# A nanobody against a Tsukamurella CGNR zinc finger protein

The target is a zinc finger CGNR domain-containing protein from Tsukamurella.

Target sequence: MFSYDTKSALASAAELVNTAPDATTGRLERLPDEAALRDFVARWGWTGPIPIRPDELDRVYAVRALLRELWDSAADEARAVSLINRMLREAHVLPQLARHDDWPYHLHGWSDETPIAERFLAEPAMGLVDMVRADALDRLRVCSAPDCAGVLVDFTRNSSRRYCDDGCNNRLNVAAYRARRA

Starting nanobody, numbered sequentially along its chain: QVQLQESGGGLVQAGSSLRLACAATGSISSLYSVGWYRQAPGKQRGMVAIIYSSDKTNYADSVKGRFTISRDNAKNTVYLQMNSLKPEDTATYYCHAFLVEDDDDDFTYSLYWGQGTQVTVSS

A model of the two together, with the target as the first chain:
Amino acid sequence: MFSYDTKSALASAAELVNTAPDATTGRLERLPDEAALRDFVARWGWTGPIPIRPDELDRVYAVRALLRELWDSAADEARAVSLINRMLREAHVLPQLARHDDWPYHLHGWSDETPIAERFLAEPAMGLVDMVRADALDRLRVCSAPDCAGVLVDFTRNSSRRYCDDGCNNRLNVAAYRARRA
Amino acid sequence: QVQLQESGGGLVQAGSSLRLACAATGSISSLYSVGWYRQAPGKQRGMVAIIYSSDKTNYADSVKGRFTISRDNAKNTVYLQMNSLKPEDTATYYCHAFLVEDDDDDFTYSLYWGQGTQVTVSS
């Protein structure tokens, strides 16, 4: 259905949104400094020379907020498309056909030297173009757990993912089990 | 479901070496990444070293040249060799795994943490 690059870009974008203090029940800023930002991108396998400008964290916060607005607008296709086009413009995306040794050519809009904030505009925006063209924006969701505003992207075969990665699914399943036994 | 079990922590003198091990349920070759984070009292948990399924590695600047991460797929274990230990390396060390399961019909990811093992380096 979607390329690995699209899936990975959107999964990491959702997790970026979920670092915000108002996204999950923990209400903690999970990117408080540059070291946290480096750890975040390293977890997602960003190992090349990634420039970090002096105000990069503030730029990442702005991108995180724009991504949040996109998730909140996913049911309104015209608004979502407007936001995606804004992301493409702000990232100065110049799509290139590229490939790895074993893969067909695919679109790739940035270099290894692109700063973190611009990559979090460009990579998700290119993946979202694929989602719009596939009529799949309904896979961008807000977590179904009460008191959680975390976001997710659902790439499951059955379109069945309803909870963000903050353990909400397990917490709710345990609570429902206990309520049925009470 | 992946479970992670750390071992190899302890109390050592500065300049000594330790080797941490993280044994995983399930094949570590199927994990996107496995590595260590550490947390000293009063500090945030921070990345120490990560090894990816590609065998590429990433290290915190403070440990480059002293620590080496490696994996042994036959033992389903990831190791952190820690040489030239300093008192500032004192922390609880946590094994961390990131699993990505990707096929055309499903894409899921999960984060797993171990319970932690204490490393204390005396001057």

Every structure and every effect on binding described here is predicted by computer, not measured.

## Contacts across the three CDRs

The first design combines Y32->G in CDR1 with F107->H in CDR3. The binder's Y32 lies against target W44 and G45 and hydrogen-bonds to the W44 backbone, while its F107 nestles among target Y4, K7, A11 and F155. Given these replacements, the variant is expected to fall far short of the starting design in binding. No reliable bound arrangement emerges. Glycine removes a ring and histidine makes another more polar, so either could be responsible.

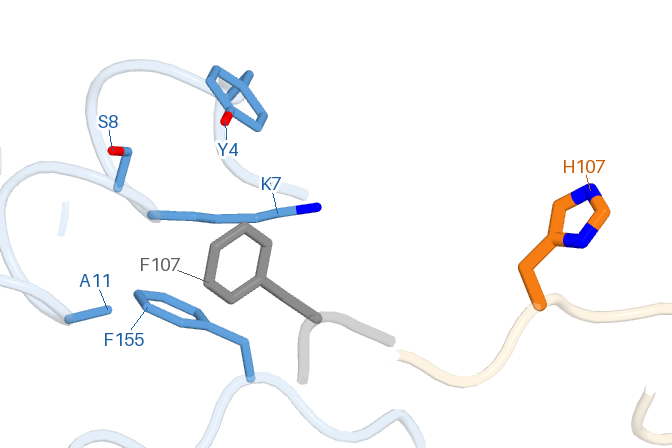
F107->H is shown among target Y4, K7, A11 and F155, with the old side chain gray, the new one orange and target residues blue. In every panel, a dashed line is a polar contact in that particular model; the description keeps to bonds found in a majority of the models.

I50->V shortens a CDR2 side chain that rests on target A42. This likely makes the nanobody a far looser binder than the starting design, and it cannot be placed with confidence. Losing a single methyl group hardly explains so much, although the starting interface may have little margin.

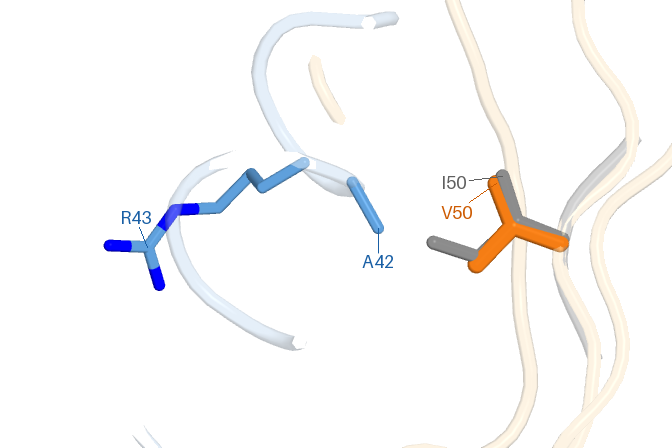
I50->V appears beside target A42 and R43.

Next come Y52->A and Y109->V. In CDR2, Y52 hydrogen-bonds to the backbone of target A42 and covers G45 and T47. In CDR3, Y109 touches target A11, E15, W44 and D165, with a hydrogen bond to E15. Under this pair, predicted affinity drops steeply from that of the start, and no dependable complex is found. Each replacement removes a ring and a hydroxyl, and their effects cannot be separated here.

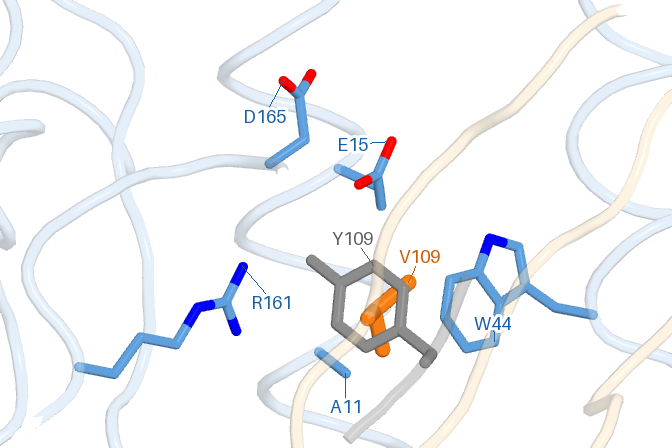
Y109->V is drawn with target A11, E15, W44 and D165.

Y32->L changes only the binder tyrosine that meets target W44 and G45. Given leucine, the variant is expected to bind far less well than the starting design, which remains the best design so far. Its placement is uncertain, perhaps because leucine offers neither a flat ring nor a hydroxyl for the target backbone.

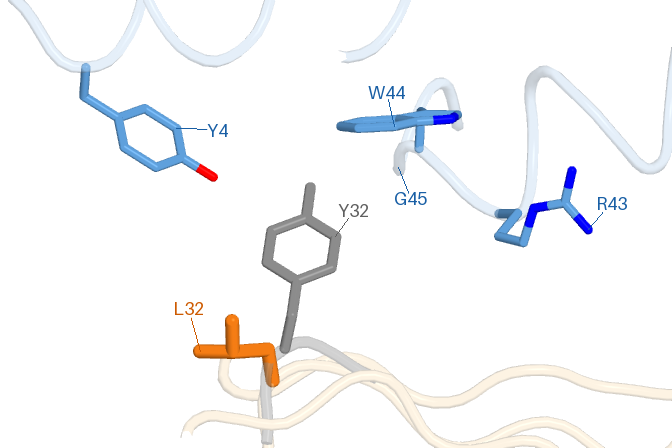
Y32->L is shown near target R43, W44 and G45.

## The acidic stretch of CDR3

D103->T and D104->E alter two binder aspartates that only graze target K7 and M1, respectively. Together they likely make a far tighter binder than the start, and both are carried forward. T103 has no persistent partner, and E104 brushes target R157. These sparse contacts do not explain the gain. Less charge crowding in the loop or glutamate's longer reach might help, but neither replacement is tested alone.

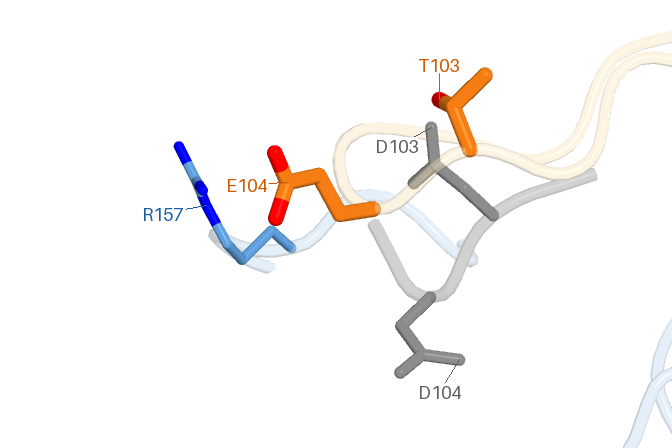
D103->T and D104->E appear with target R157.

D106->S changes a nearby binder residue that leans on target T156. Under this replacement, modelled affinity falls below that of the best design so far. Serine only skims target F155 and T156, suggesting that aspartate's size or charge better suits this arginine-bearing target loop.

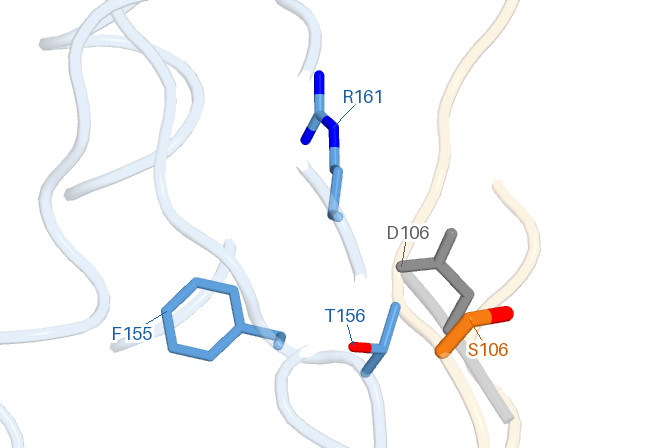
D106->S is drawn beside target F155, T156 and R161.

## Around target W44 and the adjoining loop

S54->D changes a CDR2 residue with no lasting target contact, and the accompanying Y109->V removes the ring that meets target A11, E15 and W44. Given both, the variant is expected to trail the best design so far by a wide margin. It has no trustworthy bound position. Loss of the tyrosine is a plausible cause, though the added charge may contribute.

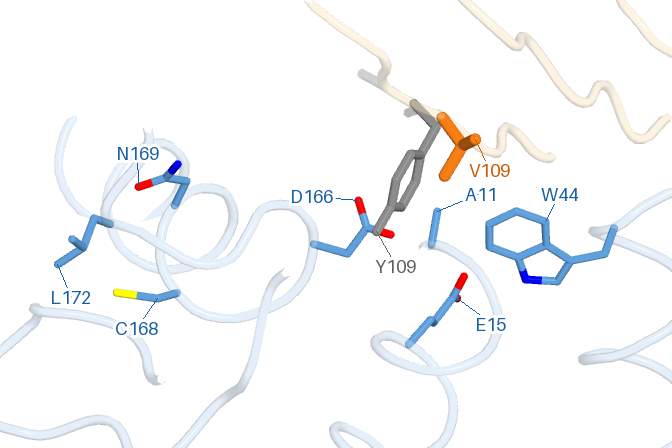
Y109->V is shown with target residues including A11, E15 and W44.

Y52->A, now alone, removes the binder ring over target G45 and T47 and its hydrogen bond to A42. This likely gives a much looser binder than the best design so far. No convincing complex forms, which suggests that Y52 is an anchor for which a methyl group cannot substitute.

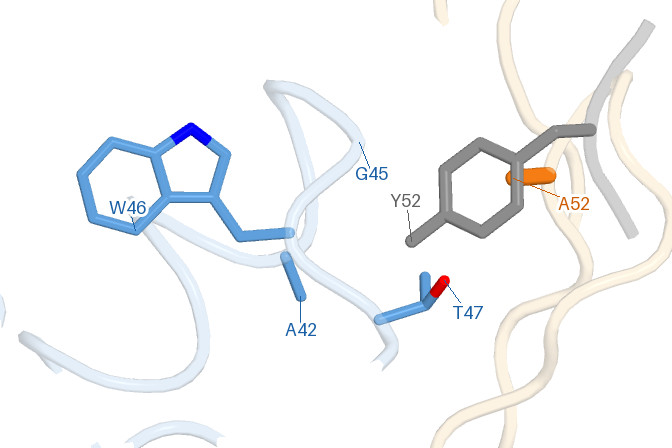
Y52->A appears against target A42, G45, W46 and T47.

V100->I enlarges a CDR3 residue that sits against target Y4. Under it, computed affinity rises above that of the best design so far, and I100 joins T103 and E104 in the designs that follow. Isoleucine lightly touches both target Y4 and W44. It may fill the space between these aromatics better, though such faint contacts are thin evidence.

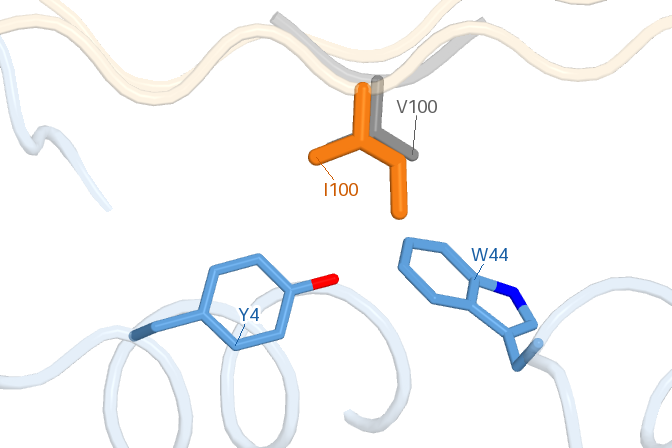
V100->I is drawn with target Y4 and W44.

Y32->L returns in this new background, where the binder tyrosine still covers target W44 and G45 and bonds to the W44 backbone. The variant is expected to fall short of the best design so far in binding. This time it stays docked, with leucine against W44. The missing hydrogen bond and G45 contact probably account for the cost.

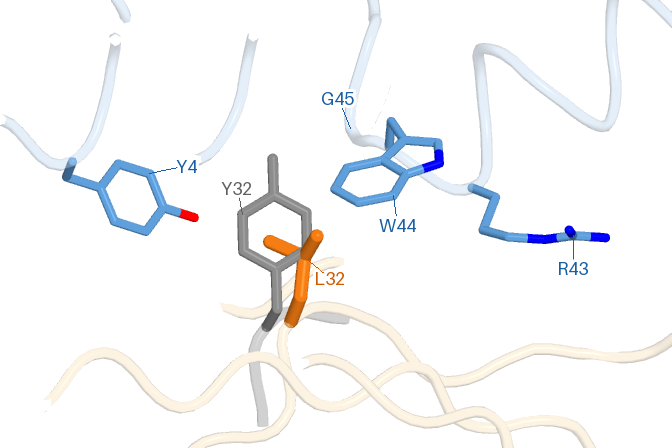
Y32->L is shown alongside target Y4, R43, W44 and G45.

F98->R puts a positive charge where a CDR3 ring lies on target R43 and W44. The binder is likely neither appreciably tighter nor looser than the best design so far, and F98 is retained. Arginine keeps the W44 contact and forms a salt bridge with target E15, but sits near the like-charged R43. The binder shifts, bringing its Y37 and H96 against R43, while its Y109 loses the hydrogen bond to E15 and its E104 and D105 lose bonds to target R157. Gains and losses appear to cancel.

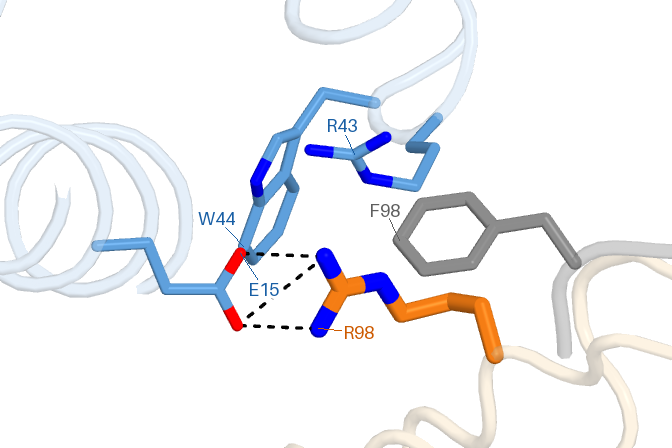
F98->R appears among target E15, R43 and W44.

## The target's E15 helix and A42–T47 segment

Y109->L replaces the binder tyrosine that spans target A11, E15 and W44 and hydrogen-bonds to E15. Under it, predicted affinity moves downward from the best design so far. Leucine still reaches E15 and W44 but loses A11 and the hydrogen bond, so hydrophobic bulk alone seems insufficient.

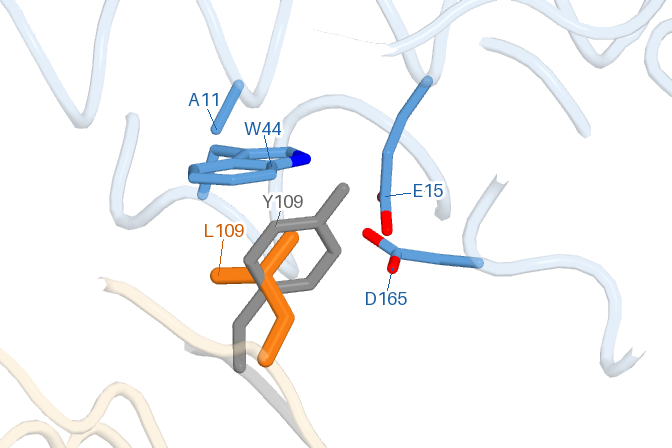
Y109->L is drawn beside target A11, E15, W44 and D165.

Y109->V, by itself, offers the same three target residues a shorter side chain. Given valine, the variant is expected to bind less well than the best design so far. Only the W44 contact survives at this position, and a new contact between binder H96 and target R43 apparently cannot make up for the lost ring and hydroxyl.

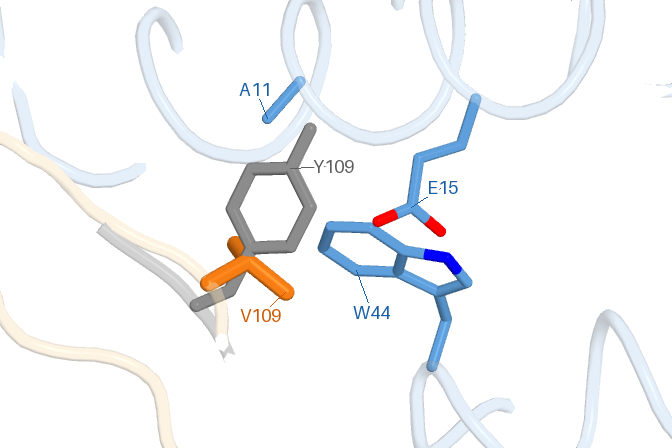
Y109->V is shown facing target A11, E15 and W44.

Y52->A is next paired with K56->G. In CDR2, Y52 engages target A42, G45 and T47, and K56 forms a salt bridge with target D101. The pair likely makes a far looser binder than the best design so far. A52 holds no stable contact and G56 just grazes target T47, although binder N58, H96 and I100 gain contacts. Since Y52->A alone is costly in an earlier background, the salt bridge's worth remains unclear.

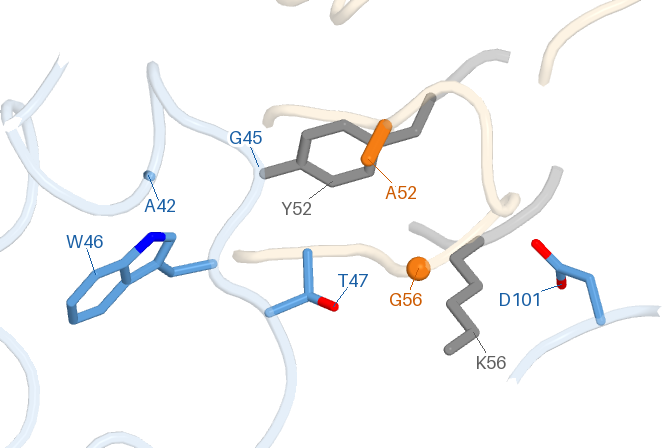
Y52->A and K56->G appear with target A42, G45, T47 and D101.

Y109->P puts proline in place of the binder ring on target A11, E15 and W44. Under it, modelled affinity sinks far below that of the best design so far. Proline touches only W44, while binder I100 settles against target Y4. Valine keeps the same W44 contact at less cost, so proline's constrained backbone and missing amide hydrogen may add to the penalty.

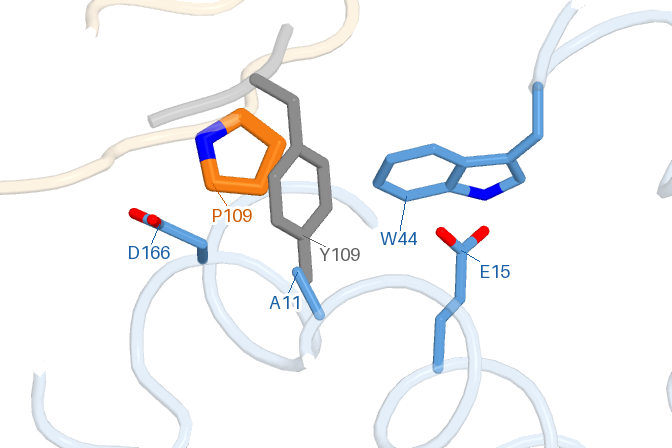
Y109->P is drawn near target A11, E15, W44 and D166.

S33->T, at a CDR1 position without a regular target partner, accompanies F98->R, which replaces the ring on target R43 and W44. Given both, the variant is expected to fall short of the best design so far in binding. T33 brushes R43. R98 again pairs with target E15 and touches W44, and it bonds to the backbone of R43 while lying near its positive charge. The binder loses its salt bridges to target R157 and the hydrogen bond from Y109. Because F98->R alone is about neutral, threonine probably tips the balance, at least in this combination.

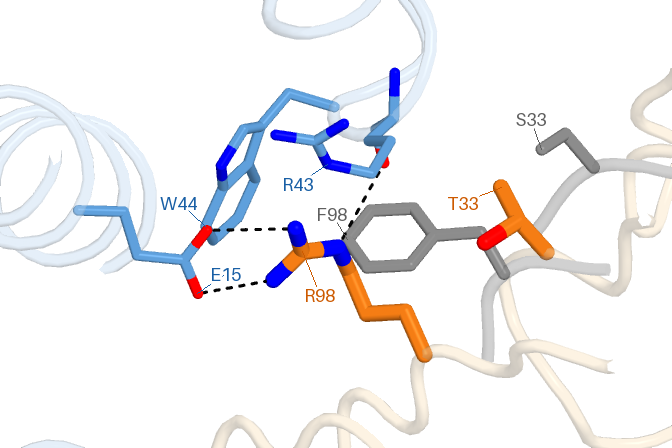
S33->T and F98->R are shown with target E15, R43 and W44.

Y52->A is then made alone in the I100 background, removing the side chain that engages target A42, G45 and T47 while keeping binder K56. It likely makes the binder far looser than the best design so far. Alanine scarcely reaches G45. New contacts from binder K56 to target T47 and from binder Y109 to target D165 seem unable to replace the tyrosine's grip.

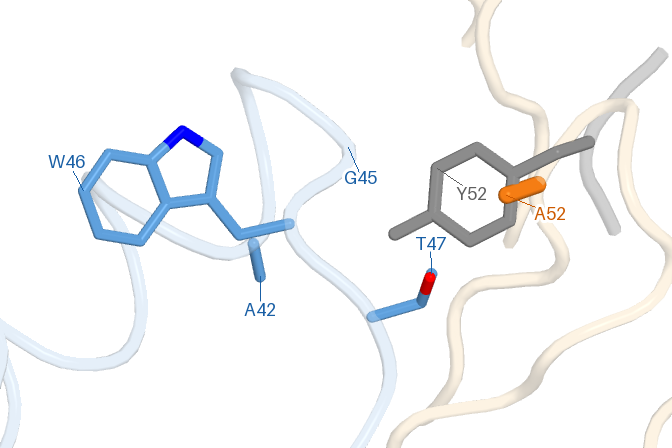
Y52->A appears beside target A42, G45, W46 and T47.

## The whole interface

The best design overall carries V100->I, D103->T and D104->E. It is predicted to bind far better than the start, with moderate confidence in the modelled interface.

Final sequence: QVQLQESGGGLVQAGSSLRLACAATGSISSLYSVGWYRQAPGKQRGMVAIIYSSDKTNYADSVKGRFTISRDNAKNTVYLQMNSLKPEDTATYYCHAFLIEDTEDDFTYSLYWGQGTQVTVSS

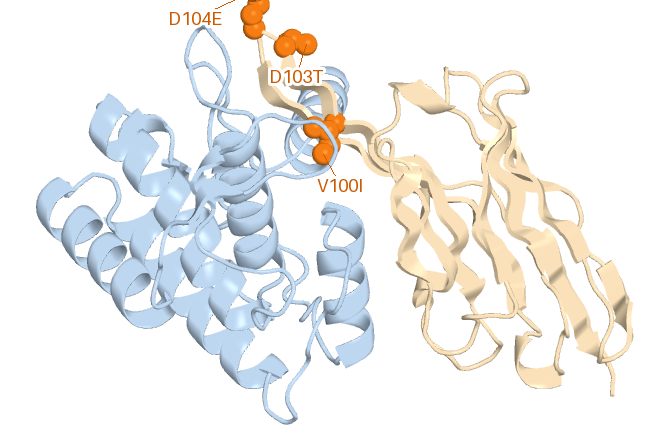
The final complex shows the target in pale blue and the binder in pale orange, with I100, T103 and E104 as orange spheres.

The predictions favor binder tyrosines that both cover the target and hydrogen-bond to it: Y52 at the A42 backbone, Y32 at the W44 backbone and Y109 at E15. They also favor isoleucine over valine at binder positions 50 and 100. Binder F98 covers target R43 and W44, where arginine brings no net gain. Binder F107 occupies the patch around target Y4, A11 and F155, though its contribution is never isolated.

Along CDR3, acidic side chains appear to suit the target's positive charges. In the final model, binder D102 pairs with target K7, E104 and D105 with R157, and D106 with R161. Position 103 need not be acidic, since threonine there is favored together with E104.

The predictions argue against trading the three tyrosines for smaller side chains, especially alanine at 52 or proline at 109, and against serine at 106 or T33 combined with R98.